# Designing a Nanobody Against an Archaeal Protein Domain

The target was a plant antimicrobial peptide domain-containing protein from Aeropyrum, a genus of archaea. The sequence used may be only one domain of it. The binder was a nanobody, a single antibody domain that meets its target mainly through three loops, CDR1, CDR2 and CDR3.

Target sequence: MGSGDNGRESLEEALERTLEELSLLIGKKLVGVALSTYALELVFEDCRVVAVSPSPGIPELRVSSLEEGECRCLKECLEKHGIGKEETQDCMDACIESTYKEAGGGEG

Starting nanobody sequence: DVQLVESGGGLVQPGGSLRLSCAASGRPISRYPTGWFRQAPGKEREFVVAINVYGDTYDAVSLEGRFTISRDNAKNTVYLQINSLRPEDTAVYYCASRRGWRGNLSTDPSKYAYWGQGTLVTVSS

The two are predicted to dock like this:
Amino acid sequence: MGSGDNGRESLEEALERTLEELSLLIGKKLVGVALSTYALELVFEDCRVVAVSPSPGIPELRVSSLEEGECRCLKECLEKHGIGKEETQDCMDACIESTYKEAGGGEG
Amino acid sequence: DVQLVESGGGLVQPGGSLRLSCAASGRPISRYPTGWFRQAPGKEREFVVAINVYGDTYDAVSLEGRFTISRDNAKNTVYLQINSLRPEDTAVYYCASRRGWRGNLSTDPSKYAYWGQGTLVTVSS
């Protein structure tokens, strides 16, 4: 399994990395979910995101963190409107647009 | 104010290639699904290809993989690469994006809130 994968991560290495990344989420509150055609996304209170995508064999898992501005928006919107509310989504859209404009990226 | 502006259309010969651009403003394109649609004269607007927030892509099966979407987050721009152009690819091409942070992308154009003005691609017969 290990040394025969032509320099790519072995299945065992991928499973170990995945377990380590997921273990960091133990005890963290799930604050958002999304499902698209190609991914299931789980968003956690510490701004970590787990994305699950189909692939041959084991589904691909990606663990990442929201950008600082996006993370700030999430914390503010959750505090203001709560988990799983449509108002939280609207709050996120507005906050992200405002943050982007303040950073000079919204000039059109 | 979210805006999308397409560019790169023009007249091309069959078998040629073309890259279209969709420059976005008002919000980061990487946080919302973005899709390309097209509308040929006398036809309904049809789905071409889309990219989700993770960079995964999916395309209309009928287009046989000739259309590739990509994204440059630093430029806040989405691209459509069109290869092996055919006369039936002649259409106005639109980029579109949805409301809702991390919302689902659909092949249904009625689900998209923001649309560009379109760019015309003409493939000579």

Residues are numbered sequentially along each chain, not by an antibody numbering scheme. Nothing here was measured in a laboratory: the structures and the outcomes alike are computed predictions.

The site combined helical residues (including E70, L74, M92, D93, I96, E97 and Y100), strand residues (including A39, E41, A51, S53 and R62) and loop residues (including S36, Y38, L66 and E67). It was therefore rich in acidic groups, with a greasy patch among them.

In the starting model, the binder's W101 in CDR3 covered the target's L66, L74, M92 and I96. The binder's R31 and R102 formed salt bridges with target acids, and its Y54 and D56 in CDR2 reached the strands. Each variant below was made from the best design so far, and it is worth guessing each result before reading on.

## 1. Positions 27, 54 and 99

The first variant carried three mutations: R to M at position 27 in CDR1, Y to S at position 54 in CDR2, and R to K at position 99 in CDR3. It was a poorer predicted binder than the starting design, which was kept.

Before the change, the binder's R27 lay against the target's E97, and Y54 hydrogen-bonded to E41 while covering A51 and R62. R99 made only slight contact with D90 and D93. The variant could not be placed reliably on the target. Serine was probably too small to replace the tyrosine's contacts, but the three effects cannot be separated.

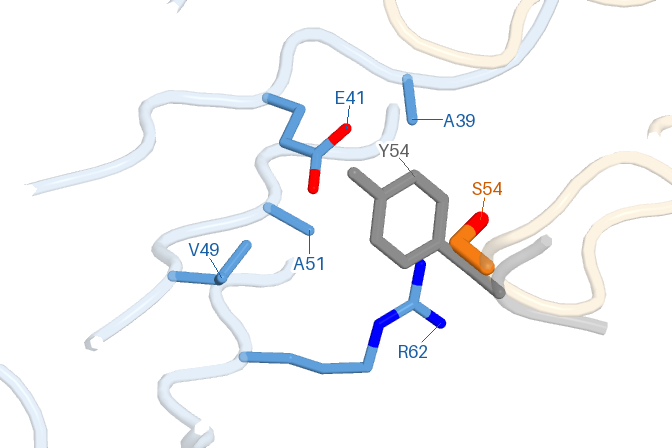
Y to S at position 54, with the old side chain in gray, the new one in orange and the target's residues, including E41, A51 and R62, in blue. Dashes in these pictures mark polar contacts in a single prediction; the discussion ignores those that don't recur across predictions.

## 2. Positions 27, 58 and 104

The next variant combined R to K at position 27, Y to K at position 58 in CDR2, and N to R at position 104 in CDR3. It was expected to be a weaker binder, and the starting design stayed in place.

The binder's Y58 had rested against the target's T37 and Y38, while the side chain of N104 had hydrogen-bonded to the backbone of L35. No dependable model of the new contacts emerged. One plausible cost was the loss of the aromatic ring at position 58, although nothing isolates it from the other two mutations.

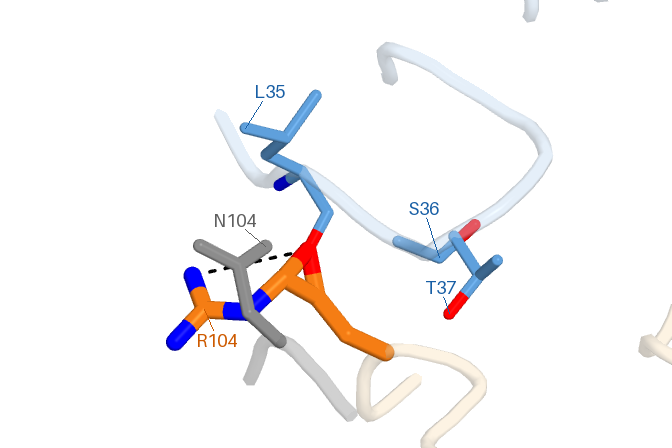
N to R at position 104, shown with the target's L35, S36 and T37.

## 3. Position 56

This variant had a single mutation, D to N at position 56 in CDR2. It scored below the starting design and was not carried forward.

The binder's D56 had touched the target's Y38 and formed a salt bridge with R62. Asparagine is close to aspartate in size but has no charge, so the likely cost in this starting context was the lost attraction to R62. The variant's own contacts were too uncertain to confirm it.

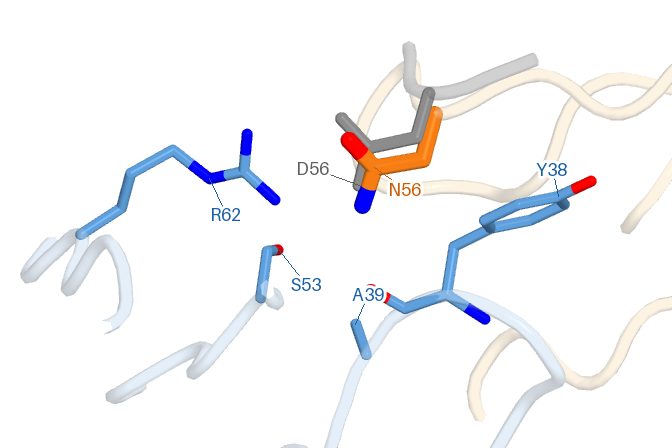
D to N at position 56, laid onto the earlier design's pose, with the target's Y38, A39, S53 and R62.

## 4. Positions 56, 99 and 105

Here D to N at position 56 returned, joined by R to F at position 99 and L to Y at position 105, both in CDR3. Together they were predicted to destabilize the complex, so the starting design remained the best design so far.

The binder's R99 had been loosely near the target's acidic D90 and D93, and L105 had only grazed T37. Phenylalanine removed a positive charge from an acidic neighbourhood, which may have hurt. The model settled on no trustworthy arrangement, and the blame cannot be divided among the three.

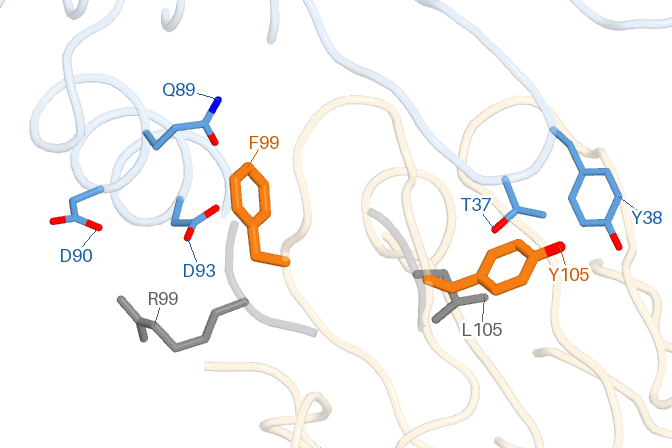
R to F at position 99 and L to Y at position 105, laid onto the earlier design's pose, near the target's T37, Y38, D90 and D93.

## 5. Position 32

Y to R at position 32 in CDR1 was tried alone. The mutation was expected to reduce affinity, and it was dropped.

The binder's Y32 had hydrogen-bonded to the target's D93. A positively charged arginine might seem well suited to that acid, yet the variant had no reliably predicted pose. The contacts do not explain the result; they show only that opposite charge was not enough to make this exchange favorable.

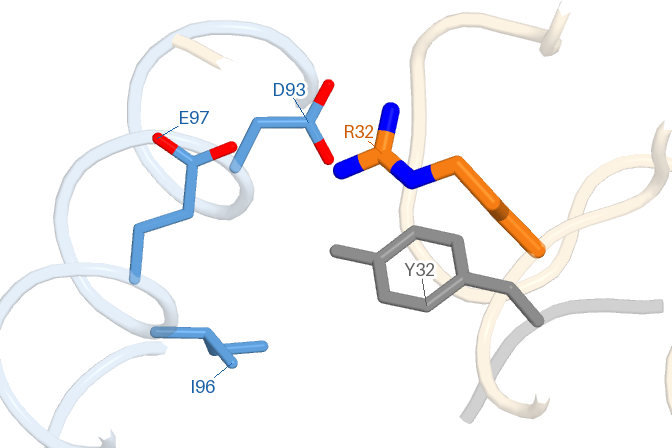
Y to R at position 32, with the target's D93, I96 and E97.

## 6. Positions 105 and 114

Two CDR3 mutations came next: L to M at position 105 and Y to S at position 114. The pair scored above the starting design and became the best design so far.

The binder's M105 now touched the target's Y38, and its backbone hydrogen-bonded to T37. S114 made no lasting contact, where Y114 had made a slight one with E97. The whole pose also shifted: R27 and Y32 moved against Y100, the backbone of Y54 gained a hydrogen bond to R62, and P28 lost its contacts with I96 and Y100. Methionine's flexible, greasy side chain may have suited Y38, but the two mutations were never separated.

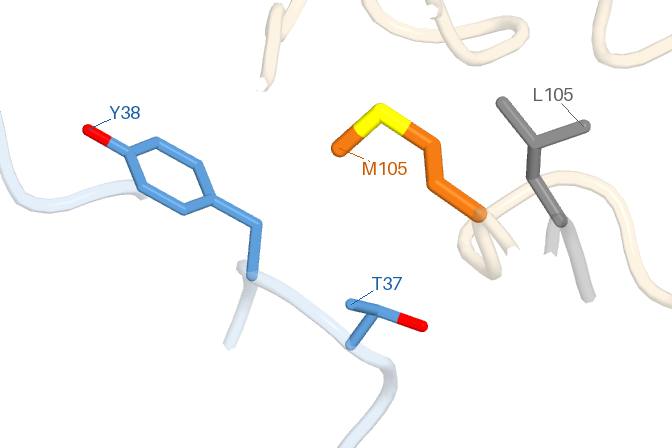
L to M at position 105, with the old binder laid onto the new pose, beside the target's T37 and Y38.

## 7. Positions 32 and 103

This variant paired Y to F at position 32 with G to F at position 103 in CDR3. It was predicted to be a far weaker binder and was discarded.

In the shifted pose, the binder's Y32 both hydrogen-bonded to and lay against the target's Y100, while the backbone of G103 hydrogen-bonded to S36. Phenylalanine kept the ring at position 32 but lost the hydroxyl group. At position 103, it replaced the smallest residue with a large one, and that added bulk may have been hard to accommodate. The variant's pose was unreliable, and the two effects remain tangled.

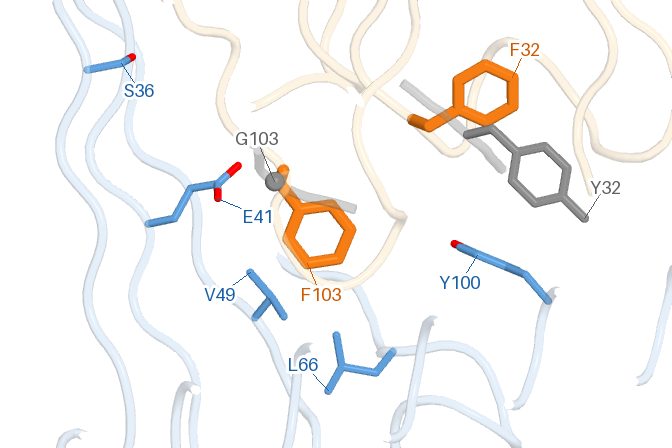
G to F at position 103 and Y to F at position 32, with the target's S36, E41, L66 and Y100 among the residues drawn.

## 8. Positions 101 and 105

Two CDR3 side chains were cut down together, with W to M at position 101 and M to G at position 105. The variant scored far below the best design so far, which was retained.

The binder's W101 had covered the target's L66, L74, M92 and I96, and had hydrogen-bonded to E41. Its backbone had also hydrogen-bonded to D93. M105 had touched Y38. Methionine is smaller than tryptophan and not aromatic, so it probably could not cover the same greasy surface. Glycine at position 105 may have added to the loss.

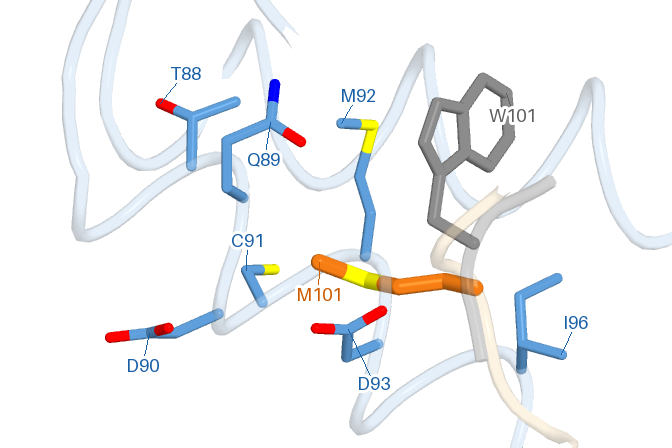
W to M at position 101, laid onto the earlier design's pose, near the target's Q89, M92, D93 and I96.

## 9. Positions 32, 100 and 113

The mutations here were Y to D at position 32, G to A at position 100 and A to Y at position 113, the last two in CDR3. Affinity was expected to fall greatly, and the best design so far did not change.

The binder's Y32 had been engaged with the target's Y100, G100 had lightly met D93 and I96, and A113 had made no steady contact. Aspartate brought a negative charge to an already acidic region, so repulsion may have contributed. With three mutations and no dependable pose, that remains a suggestion.

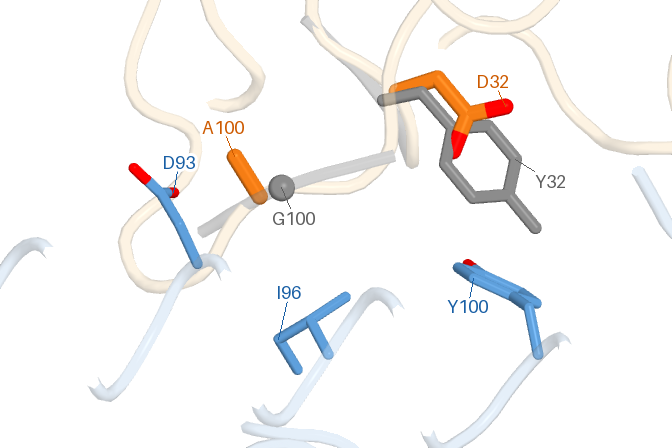
G to A at position 100 and Y to D at position 32, laid onto the earlier design's pose, with the target's D93, I96 and Y100.

## 10. Positions 31, 100 and 102

This variant changed R to T at position 31, G to N at position 100 and R to Q at position 102. It was predicted to destabilize the complex severely and went no further.

The binder's R31 had formed a salt bridge with the target's E67. R102 had formed another with E70, and its side chain had hydrogen-bonded to S64 and to the backbone of S65. Two positive charges were thus removed beside two glutamates, a likely source of much of the loss. The share due to position 100 is unknown.

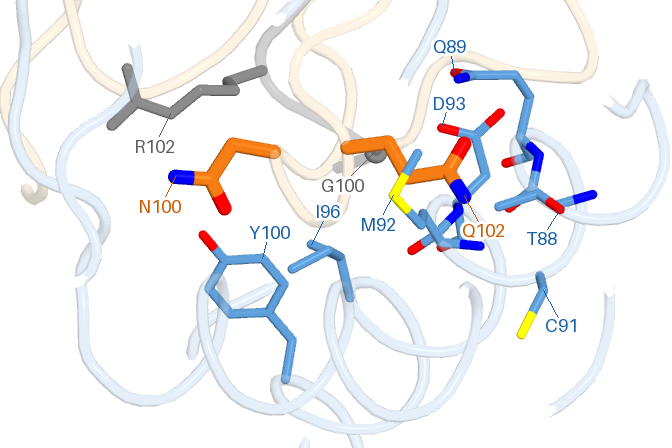
R to Q at position 102 and G to N at position 100, laid onto the earlier design's pose, near the target's M92, D93, I96 and Y100.

## 11. Position 98

A single CDR3 mutation, R to Y at position 98, was tested. It was a better predicted binder and became the best design so far.

The binder's R98 had formed a salt bridge with the target's D93. Y98 gave up that charge pairing but hydrogen-bonded to the same residue and lay against it. Elsewhere, R27 gained a hydrogen bond to Y100, while Y32 lost its broader contact there. Tyrosine's mix of polar and aromatic character may have suited this spot better than charge alone.

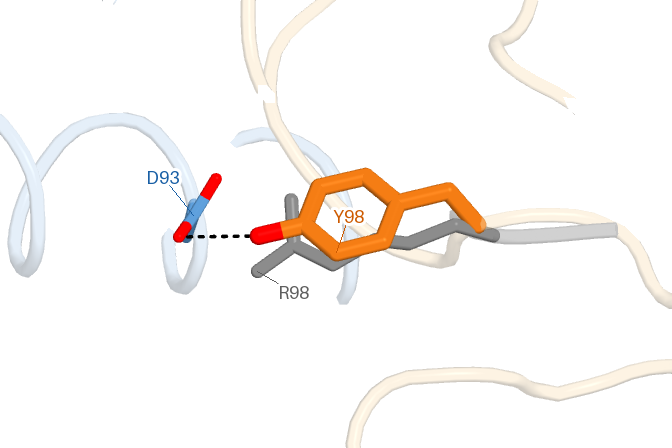
R to Y at position 98, beside the target's D93.

## 12. Position 104, first mutation

N to D at position 104 was made alone. The variant was expected to be a far weaker binder, and it was rejected.

The binder's N104 had been a hub: it touched the target's S36 and its side chain hydrogen-bonded to T37, Q89 and D93. Aspartate is similar in size but negatively charged, so it was probably repelled by D93. No reliable pose was found to test that reading.

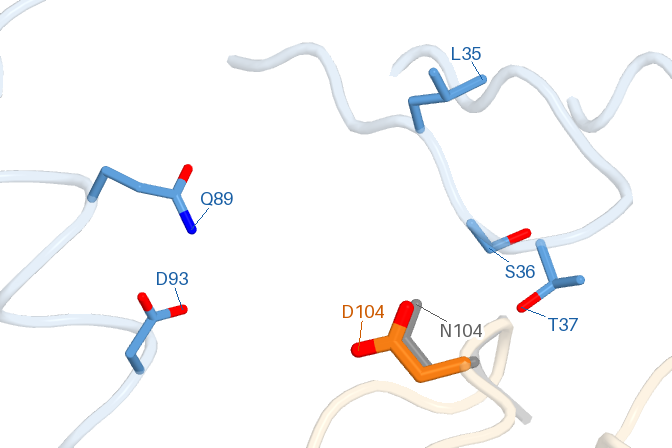
N to D at position 104, with the target's S36, T37, Q89 and D93 among the residues drawn.

## 13. Position 104, second mutation

The same residue was then changed from N to I. Again the variant scored far below the best design so far, which was kept.

Isoleucine carries no charge to repel the target's D93, but its side chain cannot form hydrogen bonds. It could not have replaced the binder's earlier links to T37, Q89 and D93, which probably explains the loss. Its own placement was not predicted with confidence.

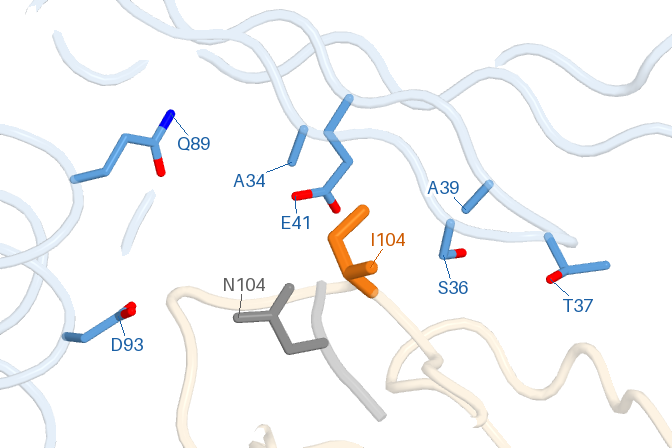
N to I at position 104, near the target's S36, T37, Q89 and D93.

## 14. Positions 56, 57 and 103

D to N at position 56 appeared once more, now with T to D at position 57 in CDR2 and G to S at position 103. The trio was predicted to stabilize the complex and became the best design so far.

The binder's N56 kept its contacts with the target's Y38 and S53 but lost the salt bridge with R62. D57 touched nothing steadily. S103 used its side chain to hydrogen-bond to S36, where G103 had used its backbone. Meanwhile R102 lost its link to the backbone of S65, and N104 lost its links to T37. On balance the contacts do not explain the gain, and no single mutation can be credited. At position 56, the same change had counted against the starting design, before the pose shifted.

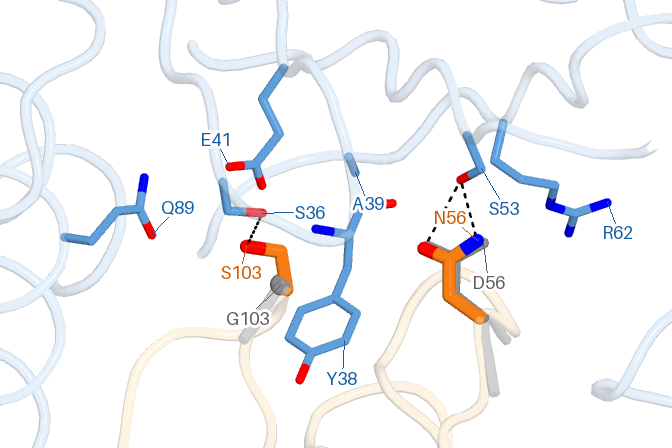
D to N at position 56 and G to S at position 103, with the target's S36, Y38, S53 and R62 among the residues drawn.

## 15. Position 103

S to L at position 103 followed as a single mutation. It was expected to reduce affinity sharply and was not adopted.

The binder's S103 had hydrogen-bonded to the target's S36. Leucine cannot make that bond from its side chain, and it is much bulkier, so size and lost polarity may both have counted. The model offered no firm picture of where it went.

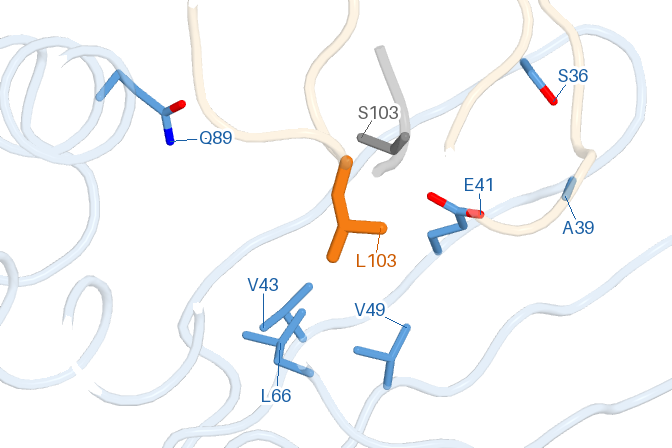
S to L at position 103, near the target's S36, E41, L66 and Q89.

## 16. Position 97

The mutation was S to P at position 97, at the start of CDR3. The variant scored above its parent and became the best design so far.

Neither the binder's S97 nor P97 touched the target steadily. The differences lay further along the loop: the backbone of R99 gained a hydrogen bond to the backbone of the target's E97, and the side chain of R102 regained one to the backbone of S65. Proline restricts backbone motion, so it may have helped hold the loop in a suitable shape.

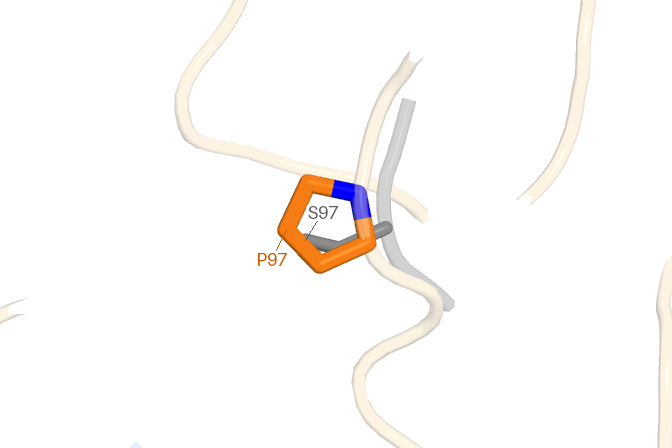
S to P at position 97, where no target residue is close enough to be drawn.

## 17. Position 98, revisited

Y to L at position 98 was made alone. The variant was predicted to be a far poorer binder, and the best design so far was left unchanged.

The binder's Y98 had hydrogen-bonded to the target's D93. Leucine is greasy and cannot form that bond through its side chain, which probably made it a poor partner for an acid. Its pose, too, was uncertain.

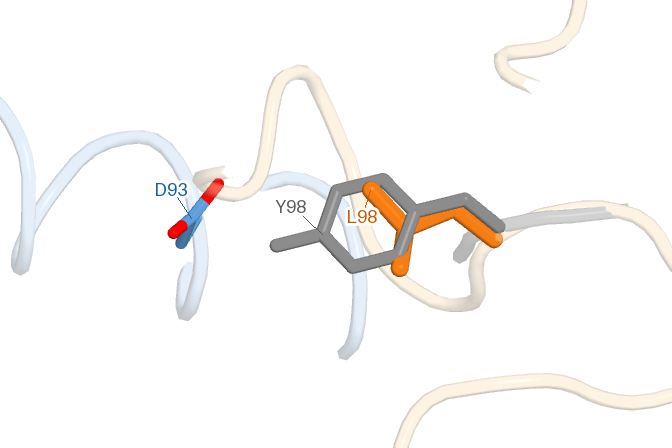
Y to L at position 98, laid onto the earlier design's pose, beside the target's D93.

## The final design

The overall best was the variant with P at position 97. It also carried N56, D57, Y98, S103, M105 and S114, and was predicted to be a far stronger binder than the starting design. Confidence in its modelled interface was only moderate.

Final nanobody sequence: DVQLVESGGGLVQPGGSLRLSCAASGRPISRYPTGWFRQAPGKEREFVVAINVYGNDYDAVSLEGRFTISRDNAKNTVYLQINSLRPEDTAVYYCAPYRGWRSNMSTDPSKYASWGQGTLVTVSS

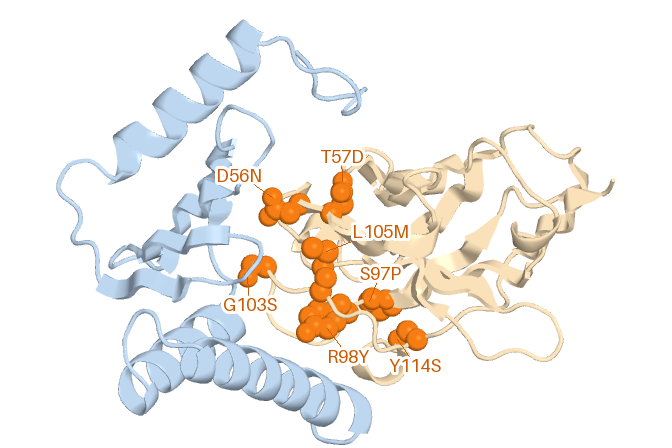
The whole final complex, with the target in pale blue, the binder in pale orange and the side chains that differ from the start as orange spheres.

## What this target wants from a binder

The predictions favor a CDR3 that combines one large aromatic residue with precise polar contacts. W101 covered the greasy patch around the target's L66, L74, M92 and I96; its replacement by methionine coincided with a large loss, though position 105 changed too. Position 104 favored asparagine: aspartate and isoleucine each failed badly alone in the predictions, and arginine did poorly in company. Position 98 favored tyrosine over both arginine and leucine, so the target's D93 appeared to want a polar aromatic partner there.

Position 103 favored a small residue. Leucine alone was strongly disfavored, as was phenylalanine when paired with another mutation. Proline at position 97 helped without touching the target, a reminder that loop shape matters as well as contact.

Positive charge suited the target's E67 and E70, where R31 and R102 sat, though these arginines were only removed together and alongside a third mutation. Tyrosine was the safest choice at positions 32 and 54, with the evidence at 54 coming only from a combined variant. Methionine at 105 remains tied to the change at 114, and asparagine at 56 was favorable only in later company.

The things to avoid are added negative charge near D93, bulk at position 103 and greasy side chains where hydrogen bonds are needed. One blemish remained in the final model: the binder's D72 lay close to the target's D5, which carries the same charge.